The target is LPS assembly lipoprotein LptE from unclassified Salinisphaera, and the binder is an 87-residue minibinder.

Target: MPIPMRAGVLLLTLWLSACGFHMAGSVAGSGLDGLQVEYEQRYRVLPPPLIDVLRERTGGGDGQASARLVIRGIDDTRRVLSVSPQDGRANAFELISEASFDLIRDGETLLRDQQVSTQRDVGFDDSRRLAADAESRDLRAAMHAELADLILLRVETALAP

Starting binder: DLIDYVMKELQWYPSPEFLVGASDEEKDKYFDKGWEELKEHFKEFFKENGISEEELEKIKKELKKRNKKLVEKYAEEFKKLREQAQQ

In silico complex, binder last:
């Protein structure tokens, strides 16, 4: 056989091996592939943003799911921190988003009754009170994305060999 | 059950704690705006559950009553916070 043909096969083999290692071990979804995200809702409504983010990042649990991420609760709360002495209206509040979850693999509970939380403090003057209210709703989506990061970090750690 | 579920969502729109101290006109404007946003956000939910426009109007009236009660509840809490801030 000519030397160029053997060299070409060797280069292709190395190329495929390098791509295979890189794609198999470093691409998003490694360790999380096949993770089924479960969230029970009483009514047929759009799920909270946290559920959408988790399903997007895990591929939605494609038919070979050996592990189940069970989201047991999602709590979005707001607490007024202070009021203006002049008019008694709110001028600061705290947003809190919390989620609780279990991780189950092959019938074994790997993580039980886990809770993650995130918070934002929002302060405002009298002229921005209504805008701050609207801004808090926008912040909830970002807070849910942060909860997803915290959850998946714990799940990835628990699923690691 | 349905009205209770919608009341949970309405506690995000409009936030009753931000209506404490507002004029009656401002309260009505904010409720009406929040109601229209809630209707649009949940329009497929209402359609899937067969909720007519007549039923939506009854829900709106009940939600307005409950929102007013929540504003009154927060007004009492804010009075305590205001007294603490003046010390």
């Amino acid at each position: 056989m000519p030397i160029p043909m053997r060299a070409g096969v060797l280069l292709l083999t190395l190329w495929l091996s390098a791509c295979g290692f890189h794609m198999a071990g470093s691409v998003a979804g490694s360790g999380l592939d096949g993770l089924q995200v479960e969230y029970e809702q009483r009514y047929r409504v759009l799920p909270p943003p946290l559920i959408d983010v988790l399903r997007e990042r895990t591929g939605g649990g494609d038919g070979q799911a050996s592990a189940r991420l069970v989201i047991r609760g999602i709590d979005d709360t707001r607490r007024v921190l202070s009021v203006s002495p002049q008019d008694g209206r709110a001028n600061a509040f705290e947003l809190i988003s919390e989620a609780s979850f279990d991780l189950i693999r092959d019938g074994e509970t790997l993580l039980r009754d886990q809770q993650v939380s995130t918070q934002r403090d929002v302060g405002f003057d009298d002229s921005r009170r209504l805008a701050a209210d609207a801004e808090s709703r926008d912040l909830r989506a970002a807070m849910h994305a942060e909860l997803a990061d915290l959850i998946l970090l714990r799940v990835e750690t628990a699923l690691a060999p | 059950d349905l009205i209770d579920y919608v009341m949970k969502e309405l506690q995000w729109y409009p936030s009753p704690e931000f209506l404490v101290g507002a004029s009656d006109e401002e309260k009505d404007k904010y409720f009406d705006k929040g109601w229209e946003e809630l209707k649009e956000h949940f329009k497929e939910f209402f359609k899937e559950n067969g909720i007519s426009e007549e039923e939506l109007e009854k829900i709106k009236k009940e939600l307005k009553k409950r929102n007013k009660k929540l504003v009154e509840k927060y007004a009492e809490e804010f009075k305590k916070l205001r007294e603490q801030a003046q010390q």

No binding was measured for anything described here; the structures and the effects of every change are computed predictions.

The first variant combined three changes to the starting design, which served as the first parent: L to F at position 10, E to M at position 17 and F to L at position 78. L10, in helix 1, had no lasting contact with the target. E17, in the loop after that helix, formed a salt bridge with target R78 and lay against V80. F78, in helix 3, packed against target V80, V83 and A90. The variant was predicted to bind more weakly, and the parent was kept. The model of the new complex was too uncertain to show what the new residues touched. One plausible factor is that methionine has no charge with which to pair with R78, but the three changes cannot be separated.

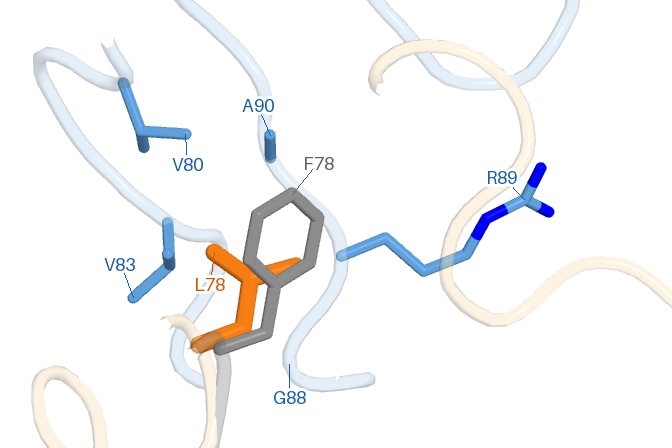
F78L in the binder, with the old side chain in gray, the new one in orange and target residues V80, V83, G88, R89 and A90 in blue. These views use one predicted model apiece and draw its polar contacts as dashes; some don't hold up in repeat predictions, and the text doesn't count them.

The next variant carried F to Y at position 18, E to P at position 37 and F to W at position 45. F18, in the loop after helix 1, packed against target F93, F124 and D133, while its backbone hydrogen-bonded to R89. E37, in helix 2, came only marginally near R137. F45, also in helix 2, packed against Y43 and V45. This variant underperformed the parent in silico and was not carried forward. No reliable placement was available for the new side chains. Tyrosine adds a polar hydroxyl to a largely greasy site, and proline tends to disrupt helices; either may have contributed.

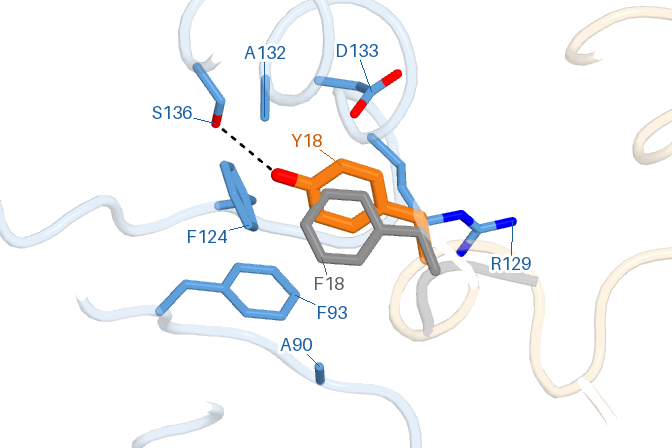
F18Y in the binder, near target residues F93, F124, R129, A132 and D133.

Two changes followed: Y to F at position 30 in helix 2, and R to E at position 82 in helix 3. Y30 packed against target L130. R82 lay along V83, P85, D87 and G88, and its side chain hydrogen-bonded to the backbone of P85 and Q86. Predicted affinity decreased, so the parent stayed in place. The modelled complex was again too unsure for new contacts to be read. Reversing the charge at position 82 probably did not help, since glutamate would sit near target D87 where arginine had been, though Y30F could also have played a part.

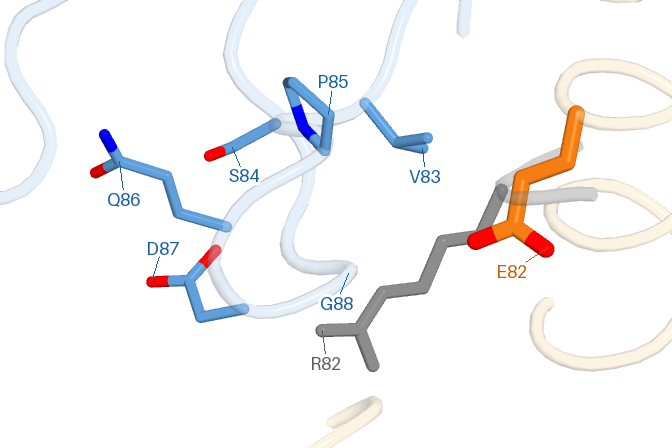
R82E in the binder, beside target residues V83, P85, Q86, D87 and G88.

The fourth variant swapped two small loop residues, G to A at position 21 and A to G at position 22, and changed L to K at position 81 in helix 3. G21 and A22 made only slight contact with target R89, whereas L81 packed against V83. The variant was expected to be a far weaker binder, and the parent was retained. Its contacts could not be assigned with confidence. A likely contributor is the placing of a charged lysine against a hydrophobic valine, but the loop changes were made at the same time.

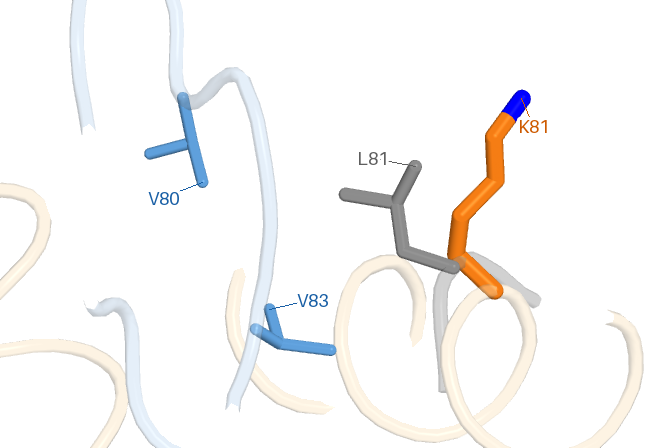
L81K in the binder, with the variant laid onto the earlier design's pose near target residues V80 and V83.

Next came P to A at position 14 and F to L at position 18, both in the loop region after helix 1. P14 had no steady contact with the target; F18 had the contacts with F93, F124, D133 and R89 described above. The pair was predicted to bind far more tightly, and it became the new parent. L18 kept the backbone hydrogen bond to R89 and packed against F93, F124, R129 and A132, while A14 only grazed D133. Elsewhere, E9 gained a salt bridge with R140, Q11 a backbone hydrogen bond to R78, and W12 a contact with L95; F42 lost its contact with V45. The smaller, still hydrophobic leucine may suit this pocket better, although the share owed to P14A is unknown.

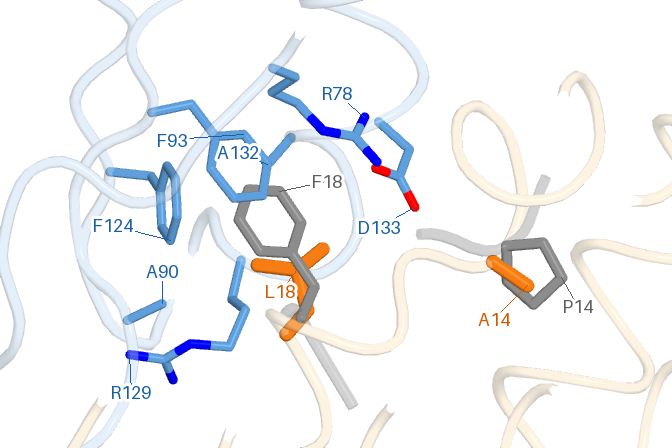
F18L and P14A in the binder, around target residues R78, F93, F124, R129, A132 and D133.

On this parent, E to Y at position 9 in helix 1 was combined with R to T at position 82 in helix 3. E9 held the salt bridge with target R140, and R82 still had its contacts along V83 to G88, including the hydrogen bonds to the backbone of P85 and Q86. The variant was predicted to be a far weaker binder and was dropped. Y9 only brushed L46, and T82 had no lasting contact. Nearby, L81 lost V83, and A85 and Q86 lost P85. Threonine is probably too short to replace arginine here, and tyrosine cannot replace the charge of E9.

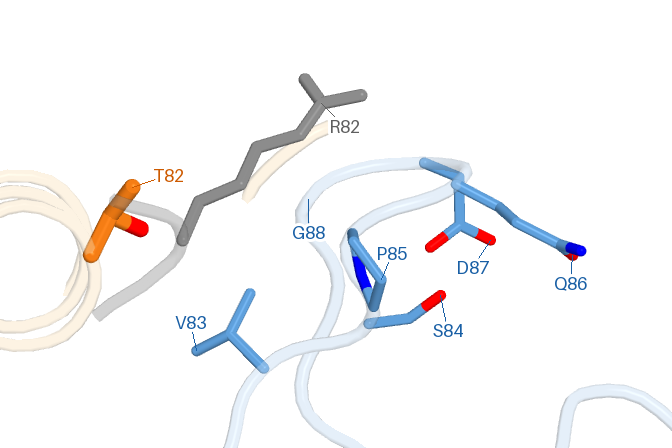
R82T in the binder, beside target residues V83, P85, Q86, D87 and G88.

The following variant had W to F at position 12 in helix 1 and L to A at position 18 in the loop. W12 packed against target D76, R78, L95, S136, R137 and R140, with a backbone hydrogen bond to R137. L18 filled the site between F93, F124, R129 and A132. The changes were predicted to be highly damaging, and the parent did not change. F12 kept D76, S136, R137, R140 and the backbone bond but lost R78 and L95; A18 retained only F124. S15 gained a hydrogen bond to D133, while contacts with V80 and P85 were lost in helix 3. The simplest inference is lost hydrophobic surface at both positions.

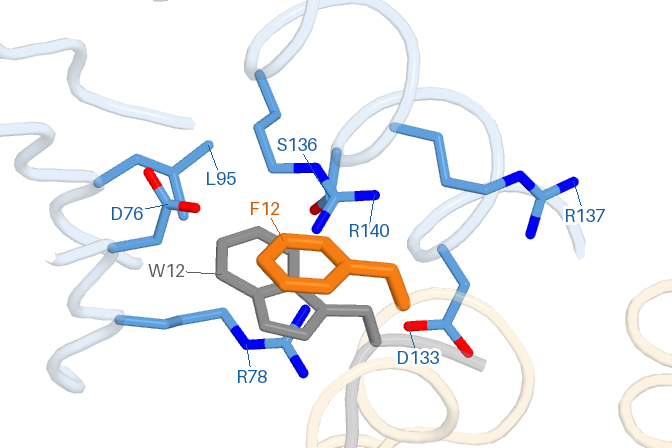
W12F in the binder, near target residues D76, R78, L95, S136, R137 and R140.

Position 12 was changed again, this time from W to Q, together with V to D at position 20. W12 had the broad set of contacts just listed, and V20, in the loop before helix 2, was only slightly in touch with R89. In silico the variant fell far short of the parent, which was kept. Its new contacts could not be modelled with confidence. Glutamine offers less hydrophobic surface than tryptophan, which may explain part of the drop, but V20D cannot be ruled out as a cause.

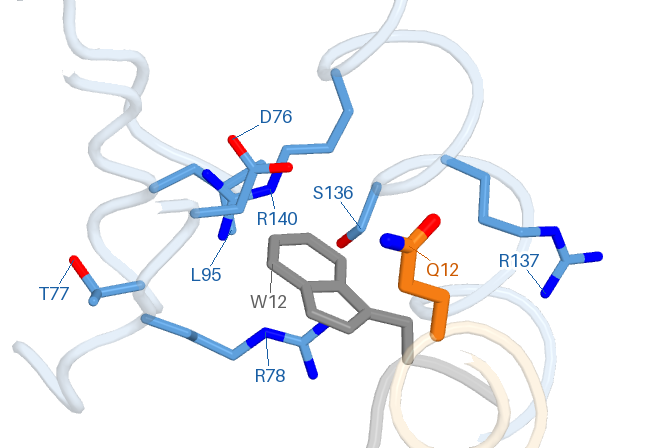
W12Q in the binder, near target residues D76, R78, L95, S136, R137 and R140.

Three changes were then combined: F to R at position 42 in helix 2, I to V at position 51 in the loop before helix 3, and L to I at position 63 in helix 3. F42 packed against target L46; I51 and L63 had no steady contact. This variant was predicted to bind more tightly and became the parent. R42 still packed against L46, though it placed a positive charge near R140. V51 now touched R44, while I63 remained without contact. L2 also reached R44, Y5 reached L46, and E55 formed a salt bridge with R44; W12 lost R78. The additional contacts around R44 may account for the gain, but which change produced them is unclear.

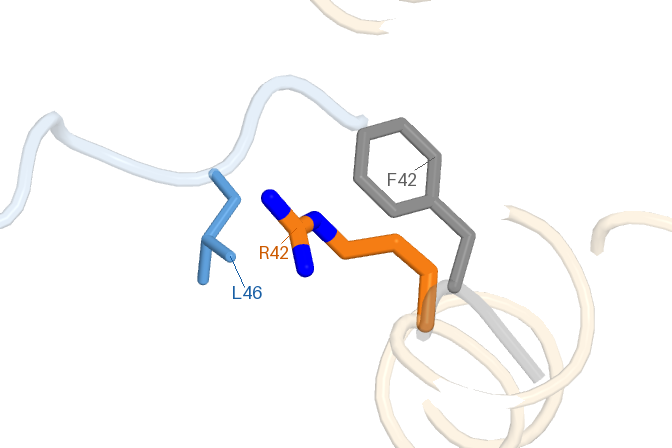
F42R in the binder, beside target residue L46.

The next set was L to F at position 2, A to Y at position 14 and E to S at position 26. L2, in helix 1, packed against target R44; A14, in the loop, was barely in contact with D133; E26, in helix 2, formed a salt bridge with R89. The variant was expected to be a much weaker binder, and the parent stood. F2 moved to Y43, with packing and a backbone hydrogen bond, and Y14 made a backbone hydrogen bond to R78. S26 had no lasting contact. The E9 salt bridge with R140 and the W12 contact with L95 also disappeared. Losing two charge pairs probably outweighed the new contacts.

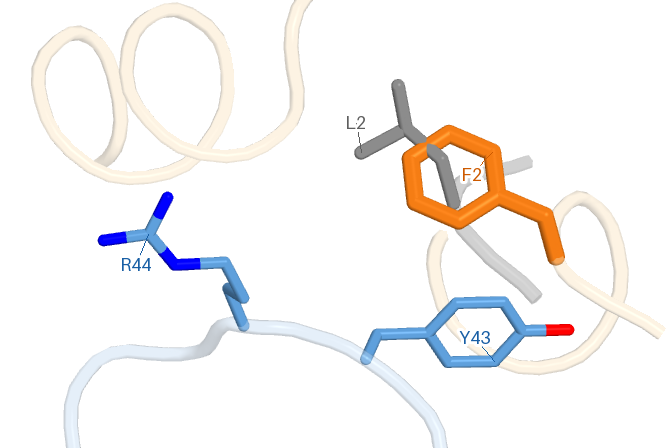
L2F in the binder, near target residues Y43 and R44.

Y to I at position 30 and V to E at position 51 came next. Y30, in helix 2, packed against target L130 and hydrogen-bonded to D133, while V51 packed against R44. Predicted affinity decreased, and the parent was retained. I30 kept L130 but not the hydrogen bond, which isoleucine's side chain cannot make. E51 had no steady contact, despite the positive charge of R44 nearby, and the salt bridge between E55 and R44 was lost. The separate effects of the two changes are unresolved.

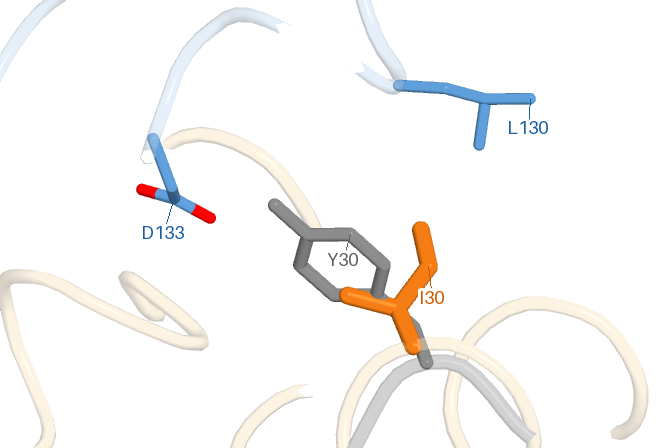
Y30I in the binder, near target residues L130 and D133.

Another variant changed E to R at position 9, L to R at position 81 and Q to M at position 86. E9 paired with target R140, L81 packed against V83, and Q86, near the end of helix 3, packed against P85. The combination was predicted to bind far more weakly, leaving the parent unchanged. The modelled binder shifted on the target. R9 and M86 had no lasting contacts, whereas R81 packed against V80 and its side chain hydrogen-bonded to the backbone there. Replacing the negative charge at position 9 with a positive one near R140 is a likely liability, though not an isolated one.

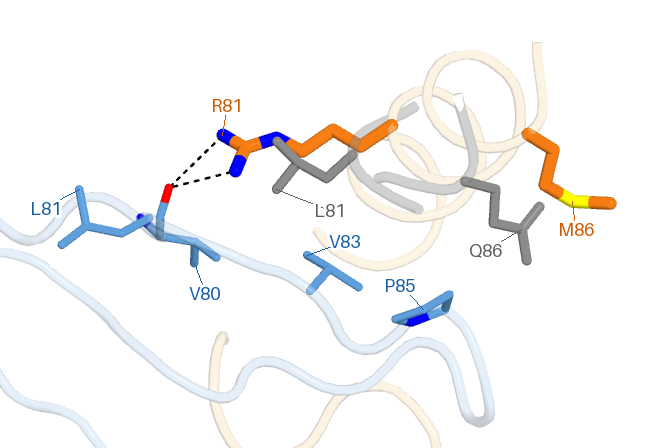
L81R and Q86M in the binder, near target residues V80, V83 and P85.

W to D at position 12, L to F at position 18 and F to R at position 78 were then tried together. W12 packed against target D76, L95, S136, R137 and R140; L18 packed against F93, F124, R129 and A132; F78 packed against V80, V83 and A90. The variant underperformed the parent in silico and was not adopted. D12 formed salt bridges with R78 and R140 and kept the backbone bond to R137. F18 touched the same four residues as leucine but lost the backbone bond to R89, and R78 of the binder kept only V83. The new salt bridges apparently did not make up for the lost hydrophobic packing.

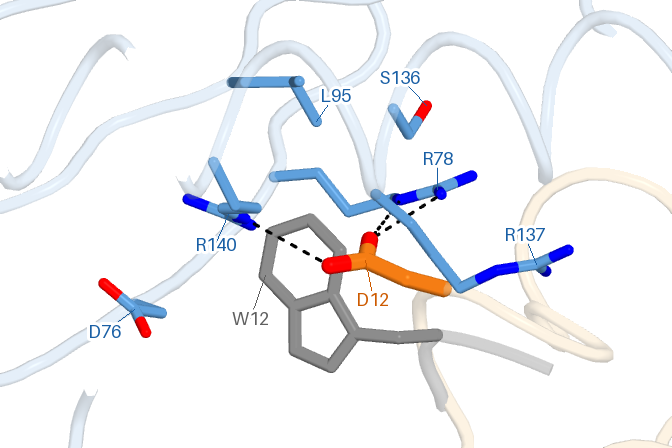
W12D in the binder, near target residues D76, R78, L95, S136, R137 and R140.

Two helix 3 changes followed, E to K at position 55 and Q to A at position 86. E55 formed a salt bridge with target R44, and Q86 packed against P85. The pair was predicted to be strongly damaging, so the parent remained. Neither K55 nor A86 had a steady contact, and nearby Y5 lost L46 while V51 lost R44. Lysine brings a positive charge towards an arginine, a plausible reason for at least part of the fall.

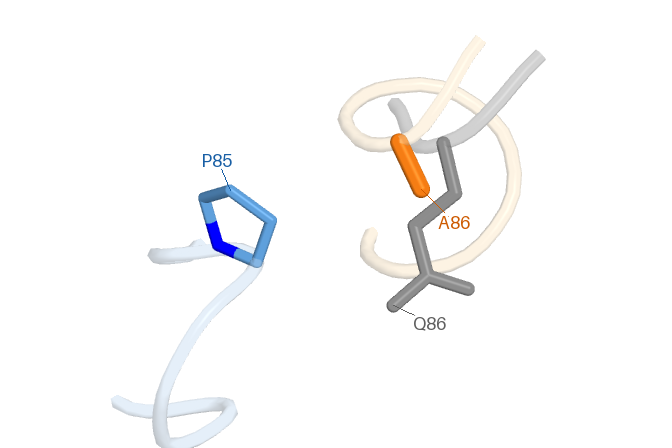
Q86A in the binder, beside target residue P85.

The next variant paired L to Q at position 18 with V to I at position 51. L18 had its hydrophobic contacts and backbone bond to R89, and V51 packed against R44. The changes were predicted to be tolerated, with affinity about level with the parent, which was kept. Q18 held F93, F124 and the R89 bond, and hydrogen-bonded to R129 and D133; I51 still packed against R44. S15 lost its backbone bond to D133. New polar contacts may have offset the reduced packing.

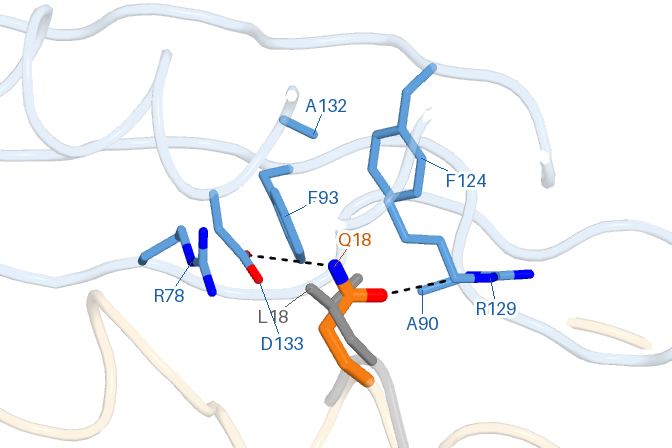
L18Q in the binder, near target residues F93, F124, R129, A132 and D133.

Another variant carried L to I at position 2, E to Y at position 17 and G to P at position 50. L2 packed against target R44, E17 against V80 and F93, and G50, in the loop between helices 2 and 3, was only just in reach of R44. It was expected to bind far more weakly, and the parent was not replaced. I2 made only slight contact with Y43, Y17 moved to R78, and P50 touched nothing steadily. The E9 salt bridge with R140 and the F45 contact with R44 were lost too. Proline's rigidity may have disturbed the loop, but the contacts do not settle which change mattered most.

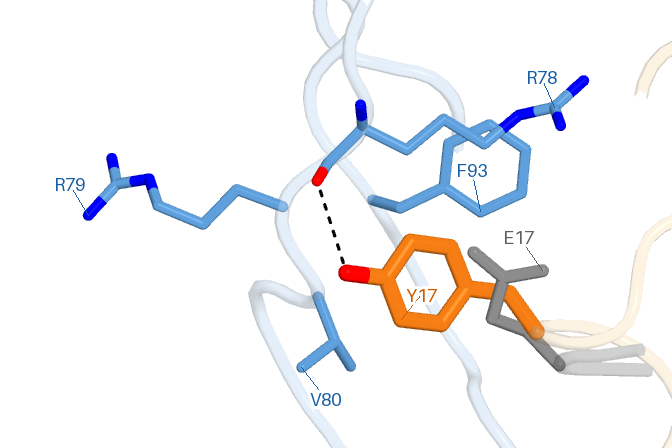
E17Y in the binder, near target residues R78, V80 and F93.

The best design overall was therefore the parent carrying P14A, F18L, F42R, I51V and L63I, predicted to bind far more tightly than the starting design.

Final binder: DLIDYVMKELQWYASPELLVGASDEEKDKYFDKGWEELKEHRKEFFKENGVSEEELEKIKKEIKKRNKKLVEKYAEEFKKLREQAQQ

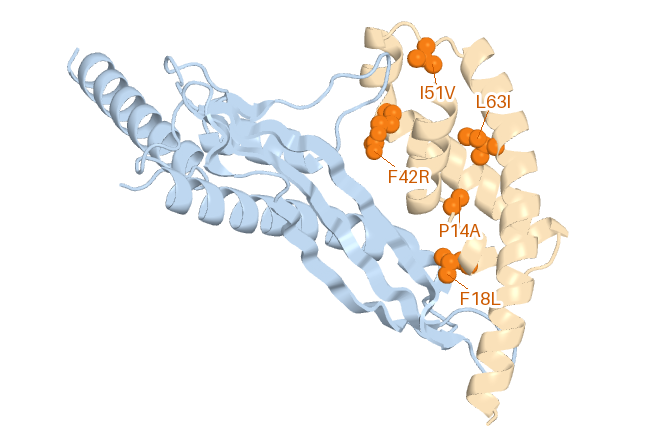
The whole final complex, with the target in pale blue, the binder in pale orange and the side chains that differ from the start as orange spheres.

The predictions favor a binder that meets this target with hydrophobic side chains flanked by well-placed charges. At position 12, tryptophan spans D76, L95, S136, R137 and R140; F, Q and D all came with losses, though always alongside other changes. Position 18 calls for a mid-sized side chain facing F93 and F124: leucine arrived with the largest gain, glutamine appeared tolerable, and variants with alanine, tyrosine or a return to phenylalanine fared worse.

Helix 3 seems to need F78 and L81 against V80 and V83, and R82 along V83 to G88. Leucine or arginine at position 78, lysine or arginine at 81, and glutamate or threonine at 82 all appeared in weaker variants. Q86 against P85 is also worth keeping, with the same doubt about combined changes.

The target's site is rich in arginine, so acidic residues suit it where they can pair: E9 with R140, E26 with R89 and E55 with R44. Every variant that replaced one of these was predicted to be far weaker, but none isolated the effect. Acidity alone is not enough, as E51 found no partner; a small hydrophobic residue, V or I, looks safer there. R42 shows that a positive charge near R140 can be accepted in a favorable combination, not that it helps. What to avoid, on present predictions, is trimming the hydrophobic contacts, removing or reversing the paired acids, and placing proline at positions 37 or 50.